# Nanobody replacements against a gamma-glutamylcyclotransferase AIG2-like protein

The target is a gamma-glutamylcyclotransferase AIG2-like domain-containing protein from Myxococcia.

Target sequence: MKRALDWIALYGSLMRGLGGMNSLGISDRMRYVGPCICAGELFDLGGYPGLRLGEARVVGELYAILDPQVLEILDEFEGFDPERPRESLYLRERTDLIDPPQMRAWVYRYNHVPDARARIGSGDWRAHLHSRSGT

Starting nanobody, numbered sequentially along the chain: QVQLVESGGGLVQAGGSLRLSCAASGFTSRRAIFWWYRQAPGKEREWVAAISLKSGRTWYADSVKGRFTISRDNAKNTVYLQMNSLKPEDTAVYYCNVFVFSGHRITGSYWGQGTQVTVSA

Backbone model:
């Protein structure tokens, strides 16, 4: 069994059942570990989410990274360029998870100031999508 | 409607070469990643190579590194897979896939019909 090279918390379209991870071709190079809670605030950026680091709770999924190319592919999808961080749409940063405790993971945080009215109070992208499609 | 059409497959002796083409139409996003996948009989589909439309960065499965090269021609809206030093284990149906996104909104993932590559001993 492959050992994890690193850990990442996903809170948006790449979570299980939303189709993004399979469509992006990385599902067999990552291993689902379980649910997680990131410290921050979640925003609806027009059909996709963005996280800003902070004190509130954001619902996510924790994954083990089994292949270093996964982070490069995710960087391309998220618009993170380590050579041009100021021009990046998201930044990839390590963060301490609220849950599981004492777990550090990569997270993509939104690199711009979102409209405060776009805040998702629940911090839960999956639930947010469900409530919009249900009404 | 996004459409992908693969071509270039065929029968080749081990050690030979083939070039696959994937002609794409029907999307306007410059944010896309093209993938080549393959599926041999009785096996799961596996990715082989990928290229970002925007950056031109490329990625390869370990089994094909040094032998296969993915490339793009933006003027023809076409992605290529140059396959050199072919081995019988490269025998599979090869599929082109494009993953398209806009402002980090996933807009779709689209597949071609596939093209057969057969490598004889």
């Amino acid at each position: 069994m492959k050992r994890a090279l690193d850990w990442i918390a996903l809170y948006g379209s790449l979570m299980r059942g939303l189709g993004g991870m399979n469509s992006l071709g990385i599902s067999d190079r990552m291993r689902y570990v379980g649910p997680c809670i990131c410290a921050g605030e979640l925003f609806d950026l027009g059909g996709y989410p963005g996280l800003r680091l902070g004190e509130a709770r954001v619902v996510g999924e924790l994954y083990a990274i089994l292949d270093p190319q996964v982070l490069e592919i995710l960087d391309e999808f998220e618009g993170f360029d380590p050579e041009r961080p100021r021009e990046s749409l998201y930044l990839r940063e390590r963060t301490d998870l609220i849950d599981p405790p004492q777990m550090r993971a990569w997270v993509y945080r939104y690199n711009h100031v979102p409209d405060a009215r776009a805040r998702i109070g629940s911090g839960d992208w999956r639930a947010h999508l469900h409530s919009r499609s249900g009404t | 409607q996004v459409q992908l059409v693969e071509s270039g497959g065929g029968l080749v002796q081990a050690g030979g070469s083939l070039r696959l083409s994937c002609a794409a139409s029907g999307f306007t996003s410059r944010r896309a990643i093209f993938w080549w996948y393959r599926q041999a009989p009785g096996k799961e589909r596996e990715w082989v190579a990928a290229i970002s439309l925007k950056s031109g960065r490329t990625w390869y499965a370990d089994s094909v590194k040094g032998r296969f090269t993915i490339s793009r021609d933006n003027a023809k809206n076409t992605v290529y897979l140059q396959m050199n030093s072919l081995k019988p284990e490269d025998t599979a149906v090869y599929y082109c896939n494009v993953f398209v996104f806009s402002g980090h909104r996933i807009t779709g993932s689209y597949w071609g019909q596939g093209t057969q590559v057969t490598v004889s001993a």

All structures here, and all gains or losses in binding, are computed rather than measured.

## CDR2 and accompanying loop positions

The first design changes binder tryptophan 59 to serine. Trp59 lies across the target's helical residues Gln69, Glu72, Ile73 and Glu76 and hydrogen-bonds to Glu72. Modeling suggests that the binder loses much of its affinity relative to the starting nanobody, which remains the reference. No reliable bound arrangement emerges, probably because serine is too small to cover the helix as the indole does.

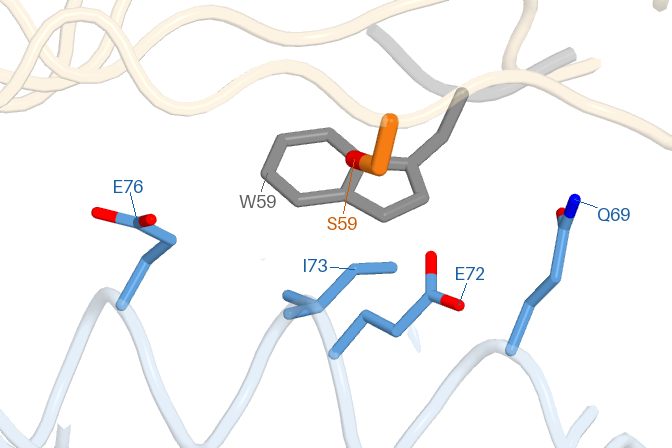
Tryptophan 59 to serine, with the old side chain gray, the new one orange, and target Gln69, Glu72, Ile73 and Glu76 blue. Throughout, dashed lines are the polar contacts of just the one model drawn; the text counts only contacts that most of the models share.

Next come serine 55 to aspartate and isoleucine 106 to leucine. Binder Ser55 hydrogen-bonds to target Glu76, while Ile106, in CDR3, rests against target Gly20 and Phe77. Predicted binding seems far weaker than for the reference. The binder cannot be placed with confidence. Aspartate may repel Glu76, although the differently branched leucine could also contribute.

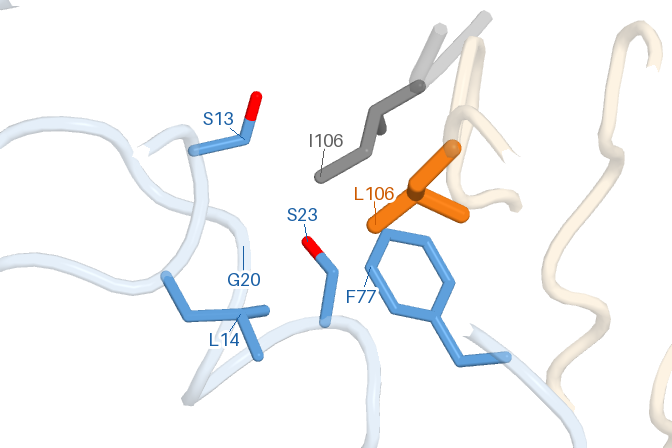
Isoleucine 106 to leucine, overlaid on the reference pose near target Gly20, Ser23 and Phe77.

Tryptophan 59 to isoleucine again replaces the binder ring covering target Gln69, Glu72, Ile73 and Glu76. The computed result for binding is a loss relative to the reference. Ile59 still touches the first three, but gives up Glu76 and the hydrogen bond to Glu72. Binder Ser52 also loses its bond to Glu76. A smaller hydrophobic side chain apparently does only part of tryptophan's job.

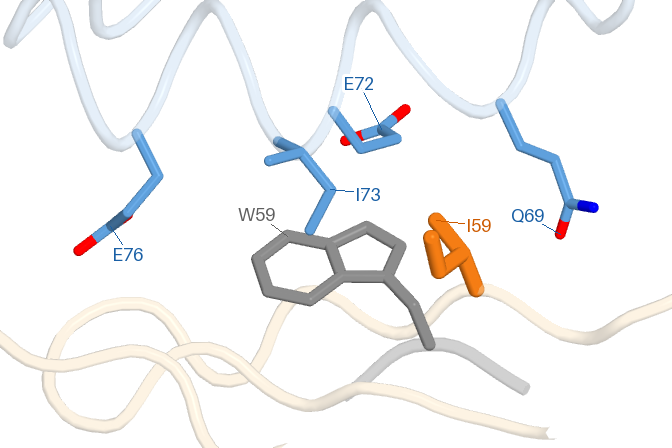
Tryptophan 59 to isoleucine beside target Gln69, Glu72, Ile73 and Glu76.

Serine 52 to glutamate is paired with glycine 103 to aspartate. Binder Ser52 touches and hydrogen-bonds to target Glu76, whereas Gly103, in CDR3, has no stable partner. The predicted call: far worse. The model settles on no dependable complex, plausibly because added negative charge suits this acidic target surface poorly.

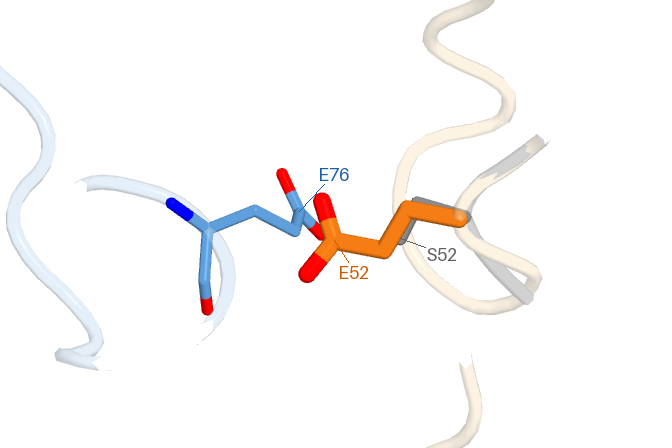
Serine 52 to glutamate, overlaid on the reference pose beside target Glu76.

Another design combines isoleucine 33 to threonine, in CDR1, with serine 52 to asparagine. Both original binder residues contact target Glu76. Modeling suggests a large drop in affinity. The binding geometry is uncertain, so disturbed packing around Glu76 is only a guess, and either replacement could be responsible.

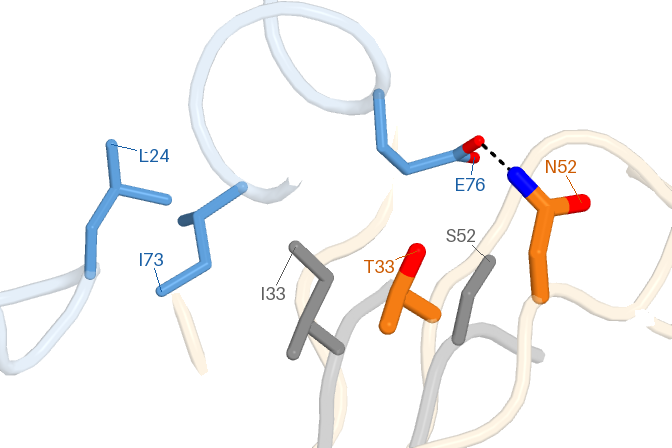
Isoleucine 33 to threonine and serine 52 to asparagine, with target Leu24, Ile73 and Glu76.

## Around target Leu24 and Phe77

Serine 55 to lysine comes with phenylalanine 99 to valine. Binder Ser55 bonds to target Glu76, and Phe99, in CDR3, sits against target Ser23, Leu24 and Phe77. Predicted binding seems stronger than for the reference, and this design takes its place.

Lys55 trades the Glu76 bond for a salt bridge with target Asp81, while Val99 only grazes Ser23 and Leu24. Binder Phe101 now reaches target Glu76, and binder Ile106 reaches target Leu24. Complementary charge may help, as may the room valine leaves for its neighbors, but the two effects cannot be separated.

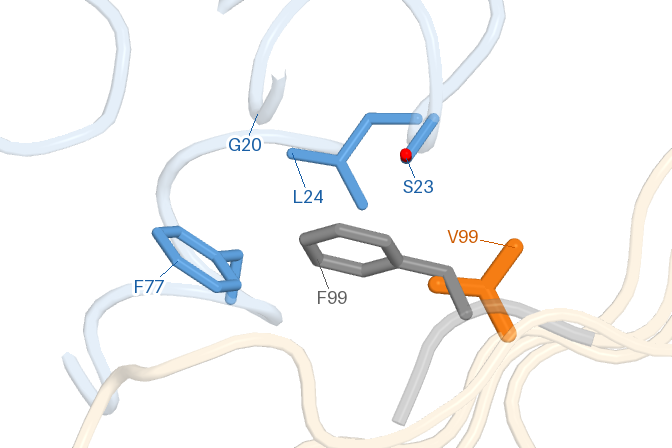
Phenylalanine 99 to valine among target Gly20, Ser23, Leu24 and Phe77.

The next replacement is isoleucine 106 to tryptophan. In the new reference, binder Ile106 contacts target Gly20, Ser23, Leu24 and Phe77. When binding is computed, the result is a loss. Trp106 adds target Ser13, Leu18 and Gly19 and a hydrogen bond to Ser23, but leaves Leu24, and binder Phe101 separates from target Glu76. The bulky ring may shift nearby packing enough to outweigh its wider reach.

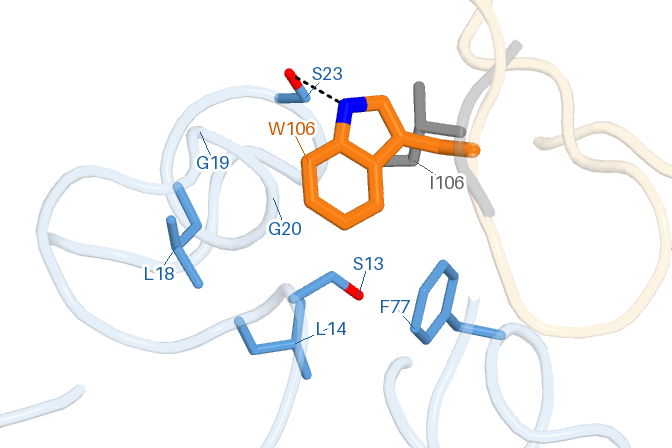
Isoleucine 106 to tryptophan, with target Ser13, Leu18, Gly19, Gly20, Ser23 and Phe77.

Isoleucine 33 to threonine now accompanies phenylalanine 101 to tyrosine. Both original binder residues touch target Glu76, and Phe101 also meets target Phe77. The predicted call: far worse. No trustworthy pose results. Each replacement puts a hydroxyl on a nonpolar contact, which may be costly to bury.

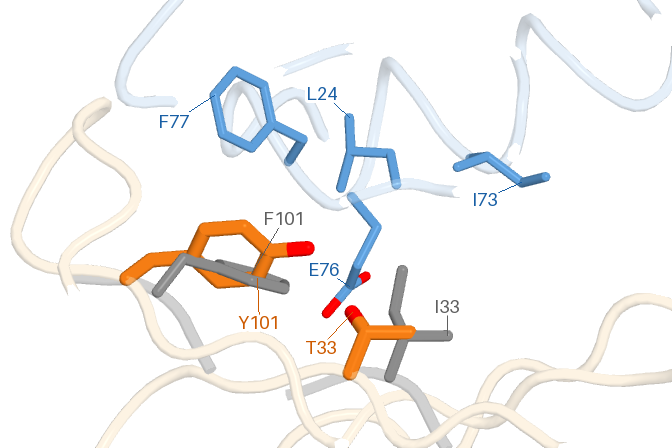
Phenylalanine 101 to tyrosine and isoleucine 33 to threonine, with target Leu24, Ile73, Glu76 and Phe77.

Serine 52 to phenylalanine is tried with isoleucine 106 to valine. Binder Ser52 rests on target Glu76, and binder Ile106 on target Gly20, Ser23, Leu24 and Phe77. Modeling suggests that affinity falls sharply. Phe52 adds target Ile73, but Val106 keeps only Ser23 and Phe77, and binder Ile33 and Phe101 both lose Glu76. Crowding at 52 and shorter reach at 106 are both plausible causes.

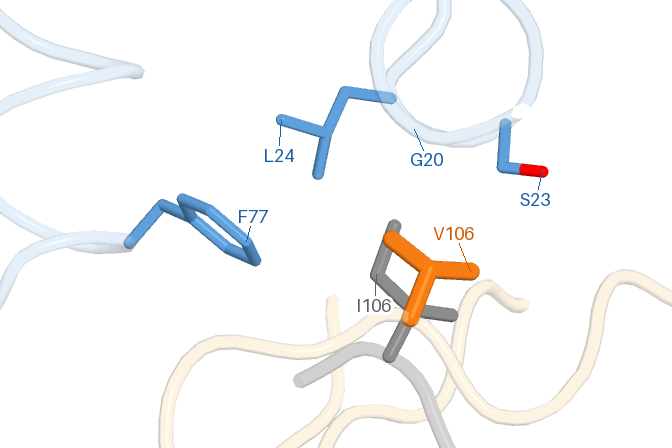
Isoleucine 106 to valine beside target Gly20, Ser23, Leu24 and Phe77.

Tryptophan 35 to tyrosine is combined with serine 102 to glutamate. Binder Trp35, in CDR1, contacts target Leu24 and Ile73, while Ser102, in CDR3, makes no lasting contact. Predicted binding strength seems higher than for the reference, so both replacements carry forward.

Tyr35 stays against Leu24 and hydrogen-bonds to its backbone, whereas Glu102 merely brushes target Tyr48. A ring that both packs and donates a bond is an appealing explanation, though no design tests tyrosine alone.

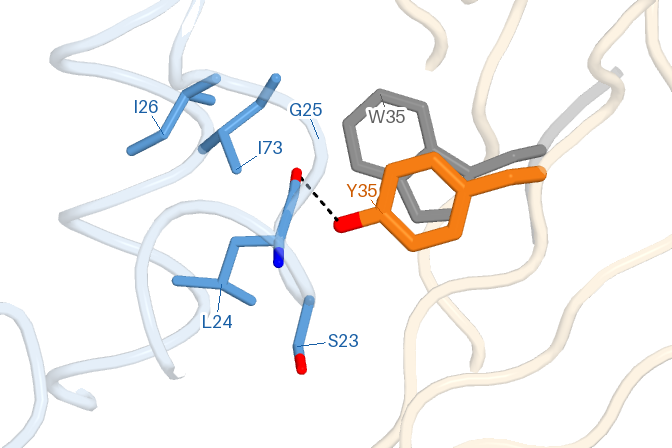
Tryptophan 35 to tyrosine, with target Ser23, Leu24, Gly25, Ile26 and Ile73.

## CDR3 and CDR1

Histidine 104 to glutamine alters a binder residue lying against target Tyr48, Phe77, Glu78 and Tyr90. His104 hydrogen-bonds to Glu78 and Tyr90, and through its backbone to target Ser13. The computed result for binding is a gain, making this design the reference.

Gln104 keeps all of these interactions except the bond to Tyr90, so the contacts offer no clear reason for the gain. Perhaps the flexible amide meets Glu78 with less strain.

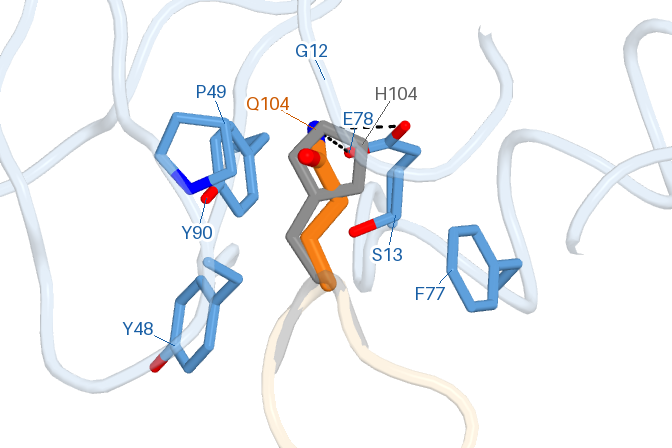
Histidine 104 to glutamine among target Ser13, Tyr48, Phe77, Glu78 and Tyr90.

Isoleucine 33 to asparagine is paired with glycine 103 to valine. Binder Ile33 contacts target Glu76, and binder Gly103 now skims target Tyr48, Phe77 and Leu89. The predicted call: far worse. The complex has no well-defined pose. Asparagine may weaken nonpolar packing, or valine may restrict a loop shape that glycine allows.

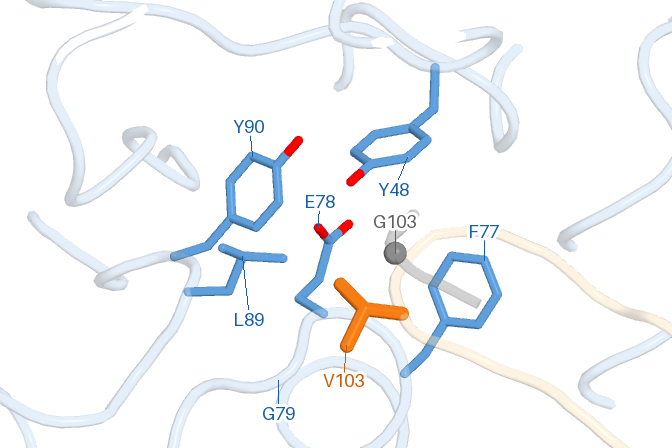
Glycine 103 to valine near target Tyr48, Phe77, Glu78, Leu89 and Tyr90.

Tyrosine 35 to lysine comes with glycine 103 to threonine. Binder Tyr35 touches and bonds to target Leu24, while binder Gly103 lies at the edge of target Tyr48, Phe77 and Leu89. Modeling suggests a large loss of affinity.

Lys35 keeps touching Leu24 and bonds to the backbones of target Ser23 and Leu24. Thr103 settles against Tyr48, which binder Arg105 loses. The extra bond may not repay partly burying a charge, or threonine may distort CDR3.

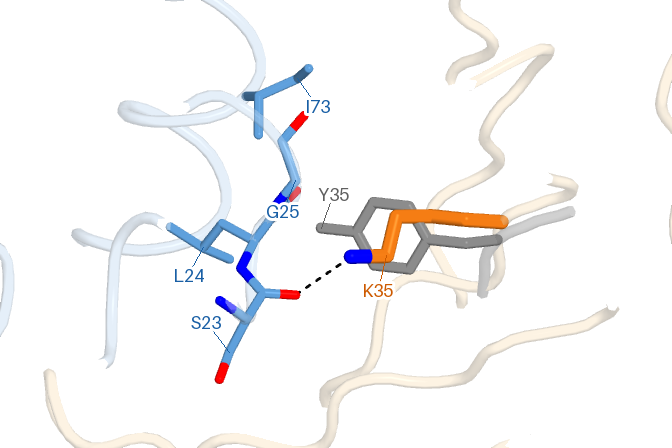
Tyrosine 35 to lysine beside target Ser23, Leu24, Gly25 and Ile73.

Valine 99 to tyrosine replaces a binder side chain in only faint contact with target Ser23 and Leu24. Predicted binding seems much weaker than for the reference. Tyr99 presses on Ser23, while binder Ile106 loses target Gly20. An aromatic ring probably crowds this spot, consistent with the earlier gain in the design that removed Phe99.

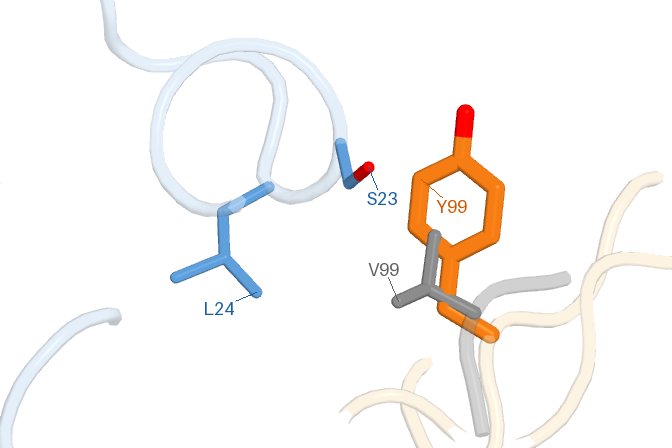
Valine 99 to tyrosine beside target Ser23 and Leu24.

Phenylalanine 101 to serine is combined with glutamine 104 to lysine. Binder Phe101 contacts target Glu76 and Phe77. Binder Gln104 lies against target Tyr48, Phe77, Glu78 and Tyr90, bonding to Glu78 and Ser13. The computed result for binding is a large loss relative to the reference.

Lys104 forms a salt bridge with Glu78 but leaves Phe77, and Ser101 keeps only Phe77. The lost packing seems to outweigh the new charge pair.

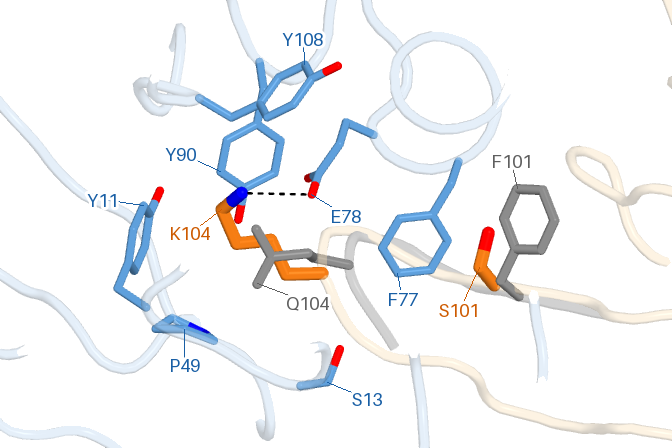
Glutamine 104 to lysine and phenylalanine 101 to serine, with target Ser13, Phe77, Glu78 and Tyr90.

## The whole interface

The best design overall carries Tyr35, Lys55, Val99, Glu102 and Gln104. It is predicted to bind far better than the starting nanobody, with a confidently modeled interface.

Final sequence: QVQLVESGGGLVQAGGSLRLSCAASGFTSRRAIFYWYRQAPGKEREWVAAISLKKGRTWYADSVKGRFTISRDNAKNTVYLQMNSLKPEDTAVYYCNVVVFEGQRITGSYWGQGTQVTVSA

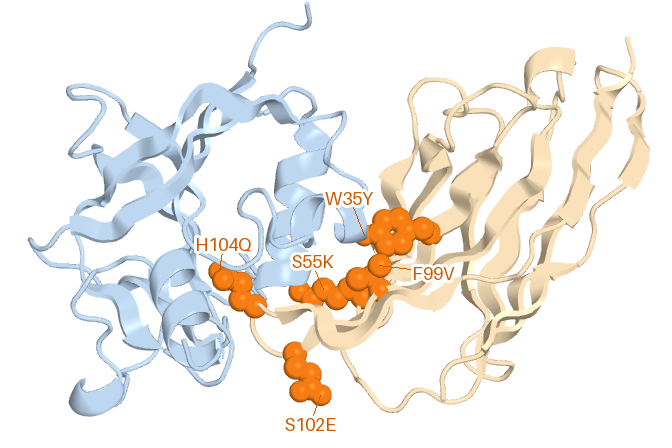
The final complex, with the target pale blue, the binder pale orange, and side chains that differ from the start as orange spheres.

The predictions favor a binder that covers the target helix from Gln69 to Phe77. Binder Trp59 supplies a broad ring and a hydrogen bond, supported by nonpolar Ile33 and Phe101, small Ser52, and Arg31 bonding to the target backbone. Beside target Glu78, neutral glutamine is preferred to histidine at binder position 104. Near target Leu24, the favored binder residues are compact Val99, medium-sized Ile106 and hydrogen-bonding Tyr35, while binder Lys55 complements target Asp81. Support for Tyr35 and Lys55 comes only from paired replacements.

Single replacements argue against shrinking binder position 59 or putting large rings at 99 and 106. Less directly, paired designs argue against acids at 52 and 55, bulk at 52, polar residues at 33 and 101, lysine at 35 and 104, and replacing Gly103. An added contact tends not to improve predicted binding when it costs existing packing around target Leu24, Glu76 and Phe77.